User: The target is a PCI domain-containing protein from Candidatus Lokiarchaeota archaeon, possibly just one domain of it, and the binder is an antibody Fv.

Target sequence: MILKLKQSEKNRVLIKRTILELGTKYPRIEMKEIAEKCGELPDLIIDVLQKMIKNEEIYAAYFKTSQTVAFNQQANINEIDLLMERYNDWETTRLKKK

Starting design: VH: QVQLQESGPGLVKPSETLSLTCTVSGGSGLSGVFWWGWIRQPPGKGLEWIGSIDASGSTNYNPSLKSRVTISVDTSKNQFSLKMNSMTAADTAVYYCARIFPLYLDDSGRIYSGYFDYWGQGTLVTVSS VL: QSALTQPPSVSGAPGQRVAISCTGSSASNVNIDDVHWYQQLPRTAPKLLIYGNHFRDSGVPDRFSGSQSGTSASLVITGLQPEDEADYFCQSLDISLNAEVFGTGTKVTVL

Here is the predicted structure of the unmutated complex.
Amino acid sequence: MILKLKQSEKNRVLIKRTILELGTKYPRIEMKEIAEKCGELPDLIIDVLQKMIKNEEIYAAYFKTSQTVAFNQQANINEIDLLMERYNDWETTRLKKK
Amino acid sequence: QVQLQESGPGLVKPSETLSLTCTVSGGSGLSGVFWWGWIRQPPGKGLEWIGSIDASGSTNYNPSLKSRVTISVDTSKNQFSLKMNSMTAADTAVYYCARIFPLYLDDSGRIYSGYFDYWGQGTLVTVSS
Amino acid sequence: QSALTQPPSVSGAPGQRVAISCTGSSASNVNIDDVHWYQQLPRTAPKLLIYGNHFRDSGVPDRFSGSQSGTSASLVITGLQPEDEADYFCQSLDISLNAEVFGTGTKVTVL
Repeated sequence: MILKLKQSEKNRVLIKRTILELGTKYPRIEMKEIAEKCGELPDLIIDVLQKMIKNEEIYAAYFKTSQTVAFNQQANINEIDLLMERYNDWETTRLKKK
Repeated sequence: QVQLQESGPGLVKPSETLSLTCTVSGGSGLSGVFWWGWIRQPPGKGLEWIGSIDASGSTNYNPSLKSRVTISVDTSKNQFSLKMNSMTAADTAVYYCARIFPLYLDDSGRIYSGYFDYWGQGTLVTVSS
Repeated sequence: QSALTQPPSVSGAPGQRVAISCTGSSASNVNIDDVHWYQQLPRTAPKLLIYGNHFRDSGVPDRFSGSQSGTSASLVITGLQPEDEADYFCQSLDISLNAEVFGTGTKVTVL
């Protein structure tokens, strides 16, 4: 139980990193491709992605019918330093607890 | 942290117009991908969505109320407002404002699924002579 | 006629499991595939519990879970606690009307 939860938290940080990288490289990508790149189920990717969008940690939207993520690629590129600072804060905060 | 606060009169006479304002503080204010909604709840009863608006002024209304409802937004003040004409005793309710996150879009970019993640405390509006 | 129907009440003793259904009307076009759930404690505003059928909002205990199948969604509370006594509402979009719809509401009583 505890080891499984710690592994899930590590996987969420890696998912965030992957989404940030994809969001600067592509204007669109299928959800299943993100899930394959992360080695995770689509539901976990959706959960992480939607929380990132809500918290303004990525500029994107999810289109349910086509199961496609659209990125505002230029916005993500223009703010890459700020977005990478948020990634570093997530990793540091998660590792230090609380 | 986003906070929403309703303001306006607690008592409205029959046939008059209700005017409520919701002030949004914290976070990015009214900017971003969010929509902003009005919901009401008659005492002891369920929730009824009245309508929603985004920062550009695009609106959606409950069809049963649309003929007498206007929602507007003032992004410079981080406020959005509700006007409801021709009030009756049946309109007595707690009125809430809330933020809507568009969880999923359809392929034309319209909201396909959205939820209300932050709510104001609500304000009771009584319609009485 | 309500487009999302819930039982008016359910009850359970502390520690028990209760389930609340949310059923879409055949006469409506509610998006029963994507249902959200709210808890409303007495004299307070509703609070988001579950979004997208099964994702928990931040801070929601894992004894709350959601699922969806067919024309119905379900909220399950395991390990029922006295503080869970509240009203619970489901919510979704009516696609054809582009209108948000709340369920009829369920009062959970802890015995």

Where is the site?

Expert: It spans a helical stretch from target D43 to K54, loop residue E56, a strand from A61 to F63, and the loop from K64 to S66. Numbering runs sequentially along each chain, with no antibody scheme. All structures here are modeled, and every binding outcome is a prediction drawn from them rather than a measurement. Each variant is compared with the reference, the best design so far.

User: Should heavy-chain L105Y, in CDR-H3, be considered a downgrade from the starting design?

Expert: No, it is a predicted upgrade and becomes the reference. The leucine rests against target F63 while its backbone hydrogen-bonds to the backbones of Y62 and K64. Tyrosine keeps all of that and also reaches A61. The broader ring probably covers this nonpolar part of the strand more fully.

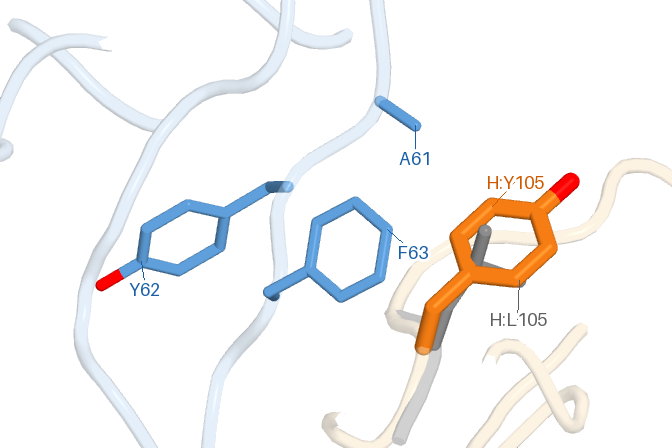
Heavy-chain L105Y beside target A61, Y62 and F63, with the old side chain gray, the new one orange and target residues blue. Throughout, dashed lines are the polar contacts of just the one model drawn; the text follows the consensus of the predictions, so the two can differ.

User: What does light-chain F55Y, in CDR-L2, do to complex formation?

Expert: Complex formation is predicted to be strongly disfavored, so the reference stays. The phenylalanine lies across target D43, I46 and D47, whereas tyrosine retains only D47. Heavy-chain V33 picks up target I53, but light-chain H54 loses its hydrogen bond to D43 and heavy-chain Y112 leaves K64. The added hydroxyl may not fit here, shifting the ring off the helix.

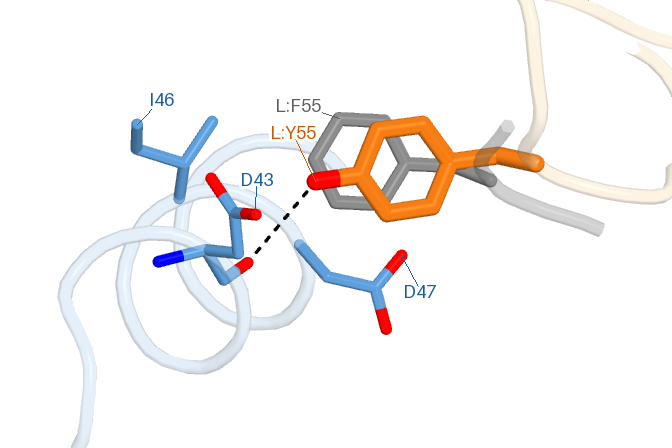
Light-chain F55Y beside target D43, I46 and D47.

User: How would heavy-chain Y104E with Y115R, both in CDR-H3, change engagement with the target?

Expert: They greatly weaken predicted engagement and are dropped. In the reference, heavy-chain Y104 nestles against target I46, Y62 and K64, while Y115 only grazes K54. The variant cannot be placed reliably, so its contacts are unknown. Glutamate may suit the largely nonpolar patch poorly, and arginine could repel K54, but neither mutation can be blamed alone.

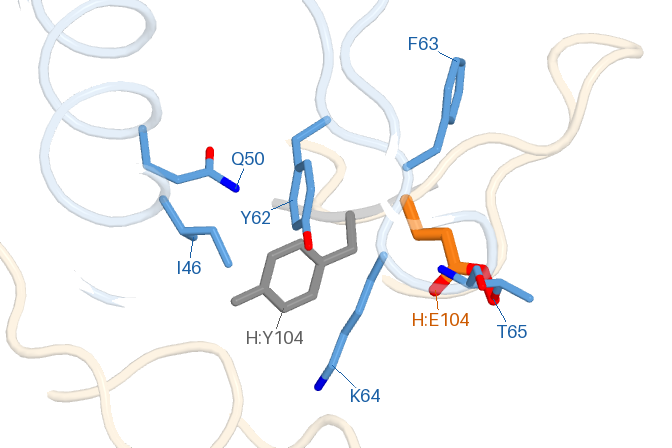
Heavy-chain Y104E among target I46, Q50, Y62 and K64.

User: Is heavy-chain D106F, in CDR-H3, combined with light-chain F55L a downgrade?

Expert: Yes, a large predicted downgrade, and neither is kept. Heavy-chain D106 only skims target F63 and T65, while light-chain F55 covers D43, I46 and D47. Again no dependable binding arrangement emerges. Losing the flat ring on the helix is a plausible cause, though the new bulk at heavy-chain 106 could also matter.

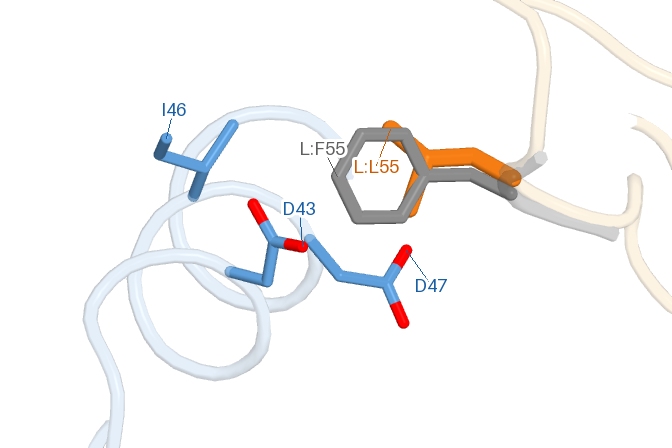
Light-chain F55L near target D43, I46 and D47, with the variant laid onto the earlier design's pose.

User: Predict the effect of heavy-chain R99Q plus Y112E, both in CDR-H3, on complex formation.

Expert: Complex formation is predicted to be favored, and the pair enters the reference. The arginine has marginal contact with target K54, and the glutamine has no lasting contact. At heavy-chain 112, tyrosine leans on target K64, while glutamate just brushes K64 and T65. Heavy-chain D117 also gains packing against K54. A more negative loop may suit these lysines, but the mutations arrive together, so neither gets the credit.

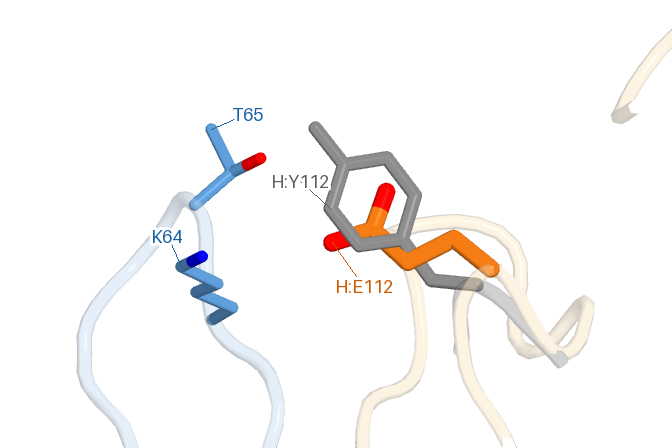
Heavy-chain Y112E beside target K64 and T65.

User: How would heavy-chain G109Y, in CDR-H3, change engagement?

Expert: It leaves predicted engagement about the same and is not carried forward. The glycine hardly meets target F63, and tyrosine settles against it. That extra aromatic contact brings no clear benefit, for reasons the contacts do not show.

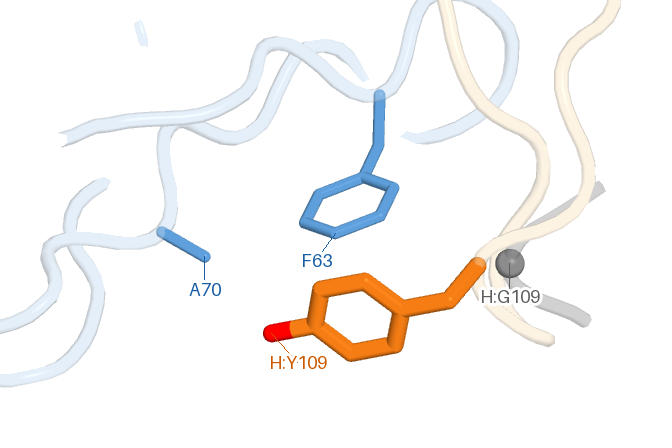
Heavy-chain G109Y near target F63 and A70.

User: Should light-chain Y51L, in the framework, count as a downgrade?

Expert: Yes, it is predicted to be a severe one, and tyrosine stays. Y51 hydrogen-bonds to target D47 and presses against Q50. The leucine variant has no trustworthy modeled placement. Leucine lacks both the hydroxyl and the flat ring, so it probably cannot serve this polar part of the helix.

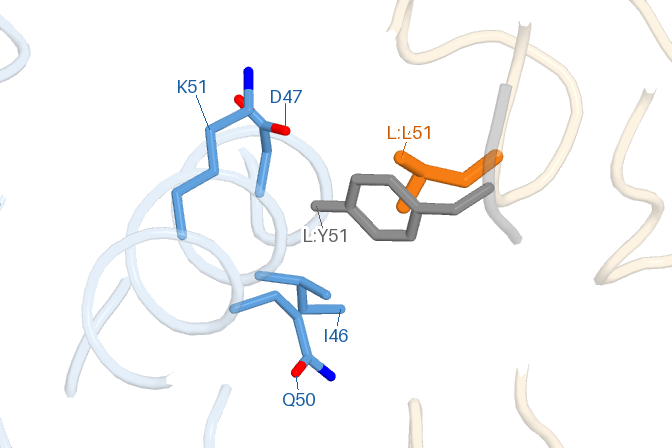
Light-chain Y51L facing target I46, D47, Q50 and K51.

User: What is the outlook for complex formation with heavy-chain Y115W?

Expert: It is predicted to be heavily disfavored, so the reference is unchanged. In the current reference, the tyrosine sits against target K54, but tryptophan holds no consistent contact with the target. The larger ring system may not fit the same space.

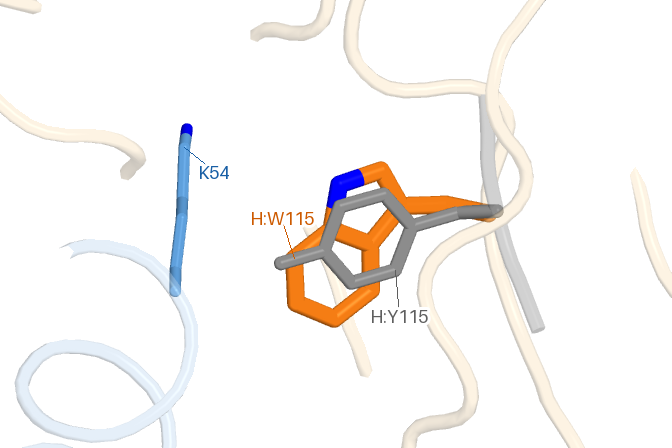
Heavy-chain Y115W near target K54.

User: How does heavy-chain F101Y, in CDR-H3, affect engagement?

Expert: It weakens predicted engagement and is set aside. Phenylalanine contacts target Q50, I53 and K54. Tyrosine keeps I53 and K54 and hydrogen-bonds to the side chain and backbone of Q50. Those bonds may not repay the cost of taking a hydroxyl out of water and fitting it against the helix.

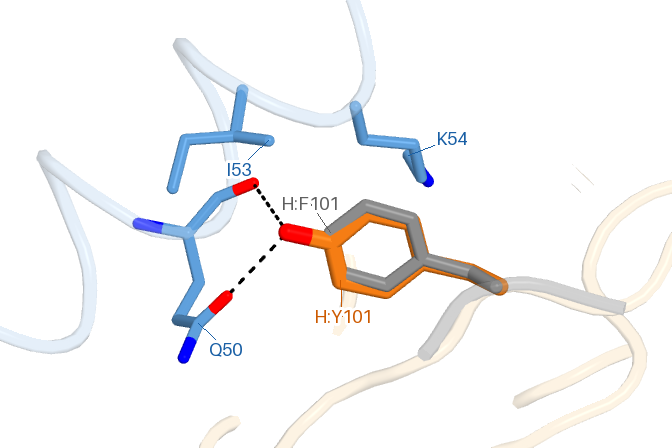
Heavy-chain F101Y beside target Q50, I53 and K54.

User: Would the reversal, heavy-chain Y105L, be a downgrade?

Expert: Yes, the predicted loss is large, and tyrosine remains. Leucine still touches target A61 and F63 and keeps the backbone pairing with Y62, but loses it with K64. The starting design has that K64 bond with leucine, so tyrosine is not strictly needed for it. Still, both comparisons favor the ring, which may seat the loop more securely.

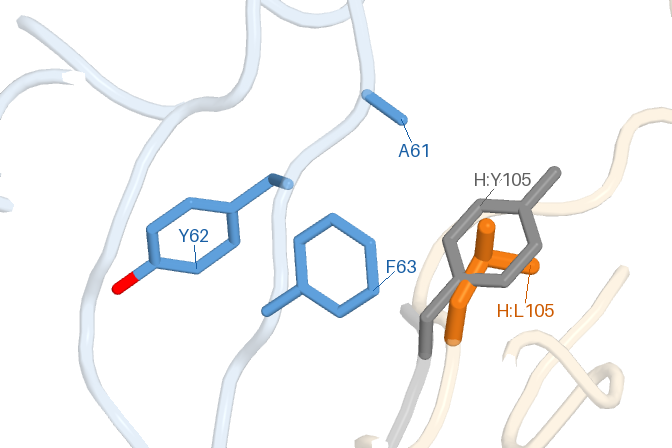
Heavy-chain Y105L beside target A61, Y62 and F63.

User: Predict what heavy-chain D106S does to complex formation.

Expert: It is predicted to leave complex formation essentially unaffected, and the reference stands. Aspartate and serine both make only glancing contact with target F63, so the negative charge here seems dispensable.

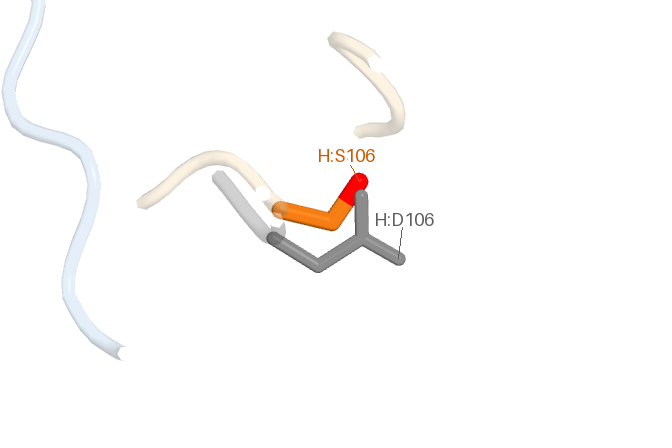
Heavy-chain D106S, with no target residue close enough to be drawn.

User: How would heavy-chain F101L change engagement?

Expert: It strengthens predicted engagement, giving a new reference. Of the phenylalanine's contacts with target Q50, I53 and K54, leucine keeps only K54, but its neighbors rearrange. The heavy-chain P102 backbone and Y115 gain hydrogen bonds to Q50, and heavy-chain F34 meets E56. Meanwhile, heavy-chain L103 loses its backbone bond to Q50, and D117 its salt bridge to K54. With tyrosine worse and leucine better, a smaller nonpolar side chain seems to give the loop room to settle.

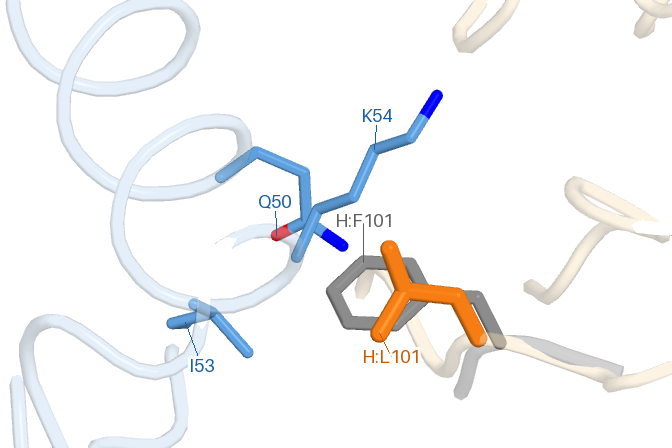
Heavy-chain F101L beside target Q50, I53 and K54.

User: Is heavy-chain V33Q, in CDR-H1, a downgrade?

Expert: No, it is predicted to be essentially a lateral move, and valine stays. Valine has no persistent target contact. The longer glutamine hydrogen-bonds to the backbone of target I58 and lies against Y59, while heavy-chain F34 gains I53. These additions at the edge of the site may only offset the cost of fixing a flexible side chain in place.

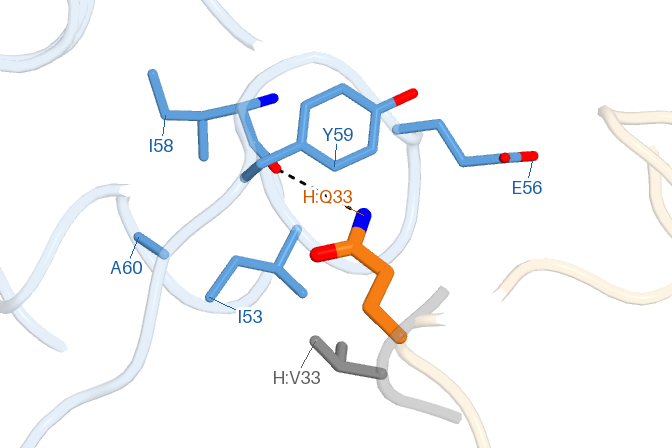
Heavy-chain V33Q near target I53, E56, I58 and Y59.

User: What happens to complex formation with heavy-chain Y118S, in CDR-H3?

Expert: Little change is predicted, so the mutation is not adopted. Tyrosine rests on target K54, and serine gives up that contact. However, heavy-chain D117 regains its salt bridge to K54 and F34 reaches target I53, which may compensate.

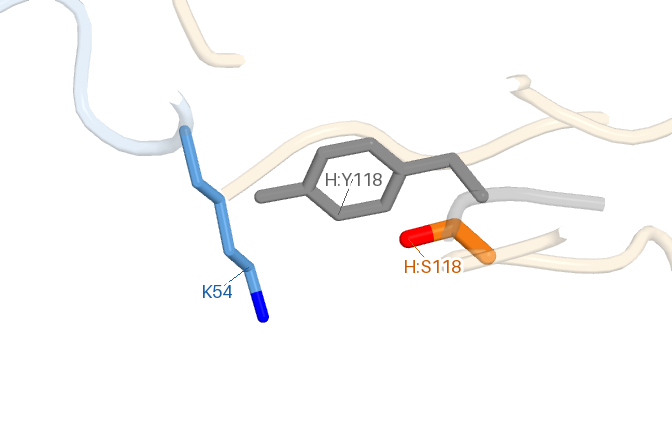
Heavy-chain Y118S near target K54.

User: How would heavy-chain V33Q together with Q99R change engagement?

Expert: They leave predicted engagement roughly unchanged, and the reference holds. Neither original residue contacts the target steadily. Heavy-chain Q33 again reaches target I58 and Y59. The restored arginine hydrogen-bonds to the backbone of target K54 but brings like charges close, while heavy-chain D117 forms a salt bridge with that lysine. These effects may cancel. Since V33Q alone is also neutral, the choice between glutamine and arginine at 99 appears to matter little in this background.

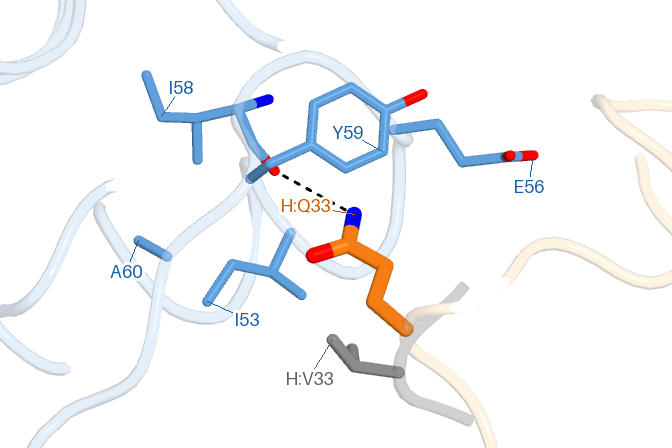
Heavy-chain V33Q, from the double variant, near target E56, I58 and Y59.

User: Which design is best overall?

Expert: The one carrying heavy-chain R99Q, F101L, Y105Y112's neighboring changes Y105 and E112, that is, R99Q, F101L, L105Y and Y112E, with the light chain unchanged. It is predicted to bind far better than the starting design, and its interface is modeled with confidence.

Final design: VH: QVQLQESGPGLVKPSETLSLTCTVSGGSGLSGVFWWGWIRQPPGKGLEWIGSIDASGSTNYNPSLKSRVTISVDTSKNQFSLKMNSMTAADTAVYYCAQILPLYYDDSGRIESGYFDYWGQGTLVTVSS VL: QSALTQPPSVSGAPGQRVAISCTGSSASNVNIDDVHWYQQLPRTAPKLLIYGNHFRDSGVPDRFSGSQSGTSASLVITGLQPEDEADYFCQSLDISLNAEVFGTGTKVTVL

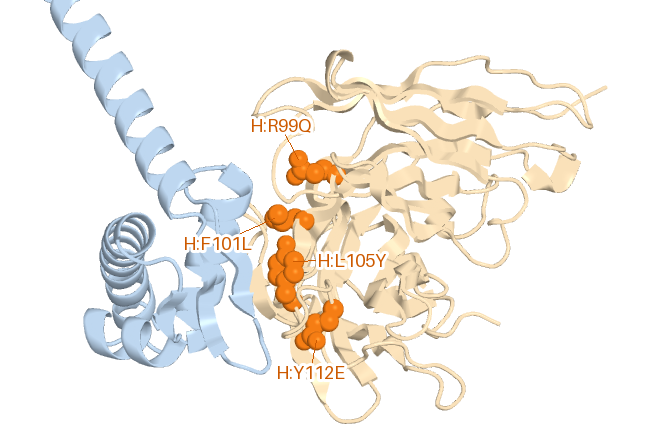
The whole final complex, with the target pale blue, the binder pale orange and side chains that differ from the start as orange spheres.

User: What does this target want from a binder?

Expert: Along the target strand, the predictions favor a CDR-H3 backbone paired with Y62 and K64, with tyrosine at heavy-chain 105 covering A61 and F63. Heavy-chain Y104 lies against Y62 and K64, although its role is not tested alone.

On the helix, they favor light-chain F55 across D43, I46 and D47, light-chain Y51 bonding to D47, heavy-chain Y115 at Q50, and a compact nonpolar leucine at heavy-chain 101 against K54. Acidic partners accompany the target lysines in the final model, with light-chain D34 at K64 and light-chain D57 at K54.

The predictions argue against adding a hydroxyl to light-chain F55 or heavy-chain F101, enlarging heavy-chain Y115 to tryptophan, or putting leucine at light-chain 51 or heavy-chain 105. Heavy-chain 33, 106, 109 and 118 tolerate the single mutations tried, but none brings a clear gain. Overall, the models favor a close fit on the helix and strand over extra contacts at the rim.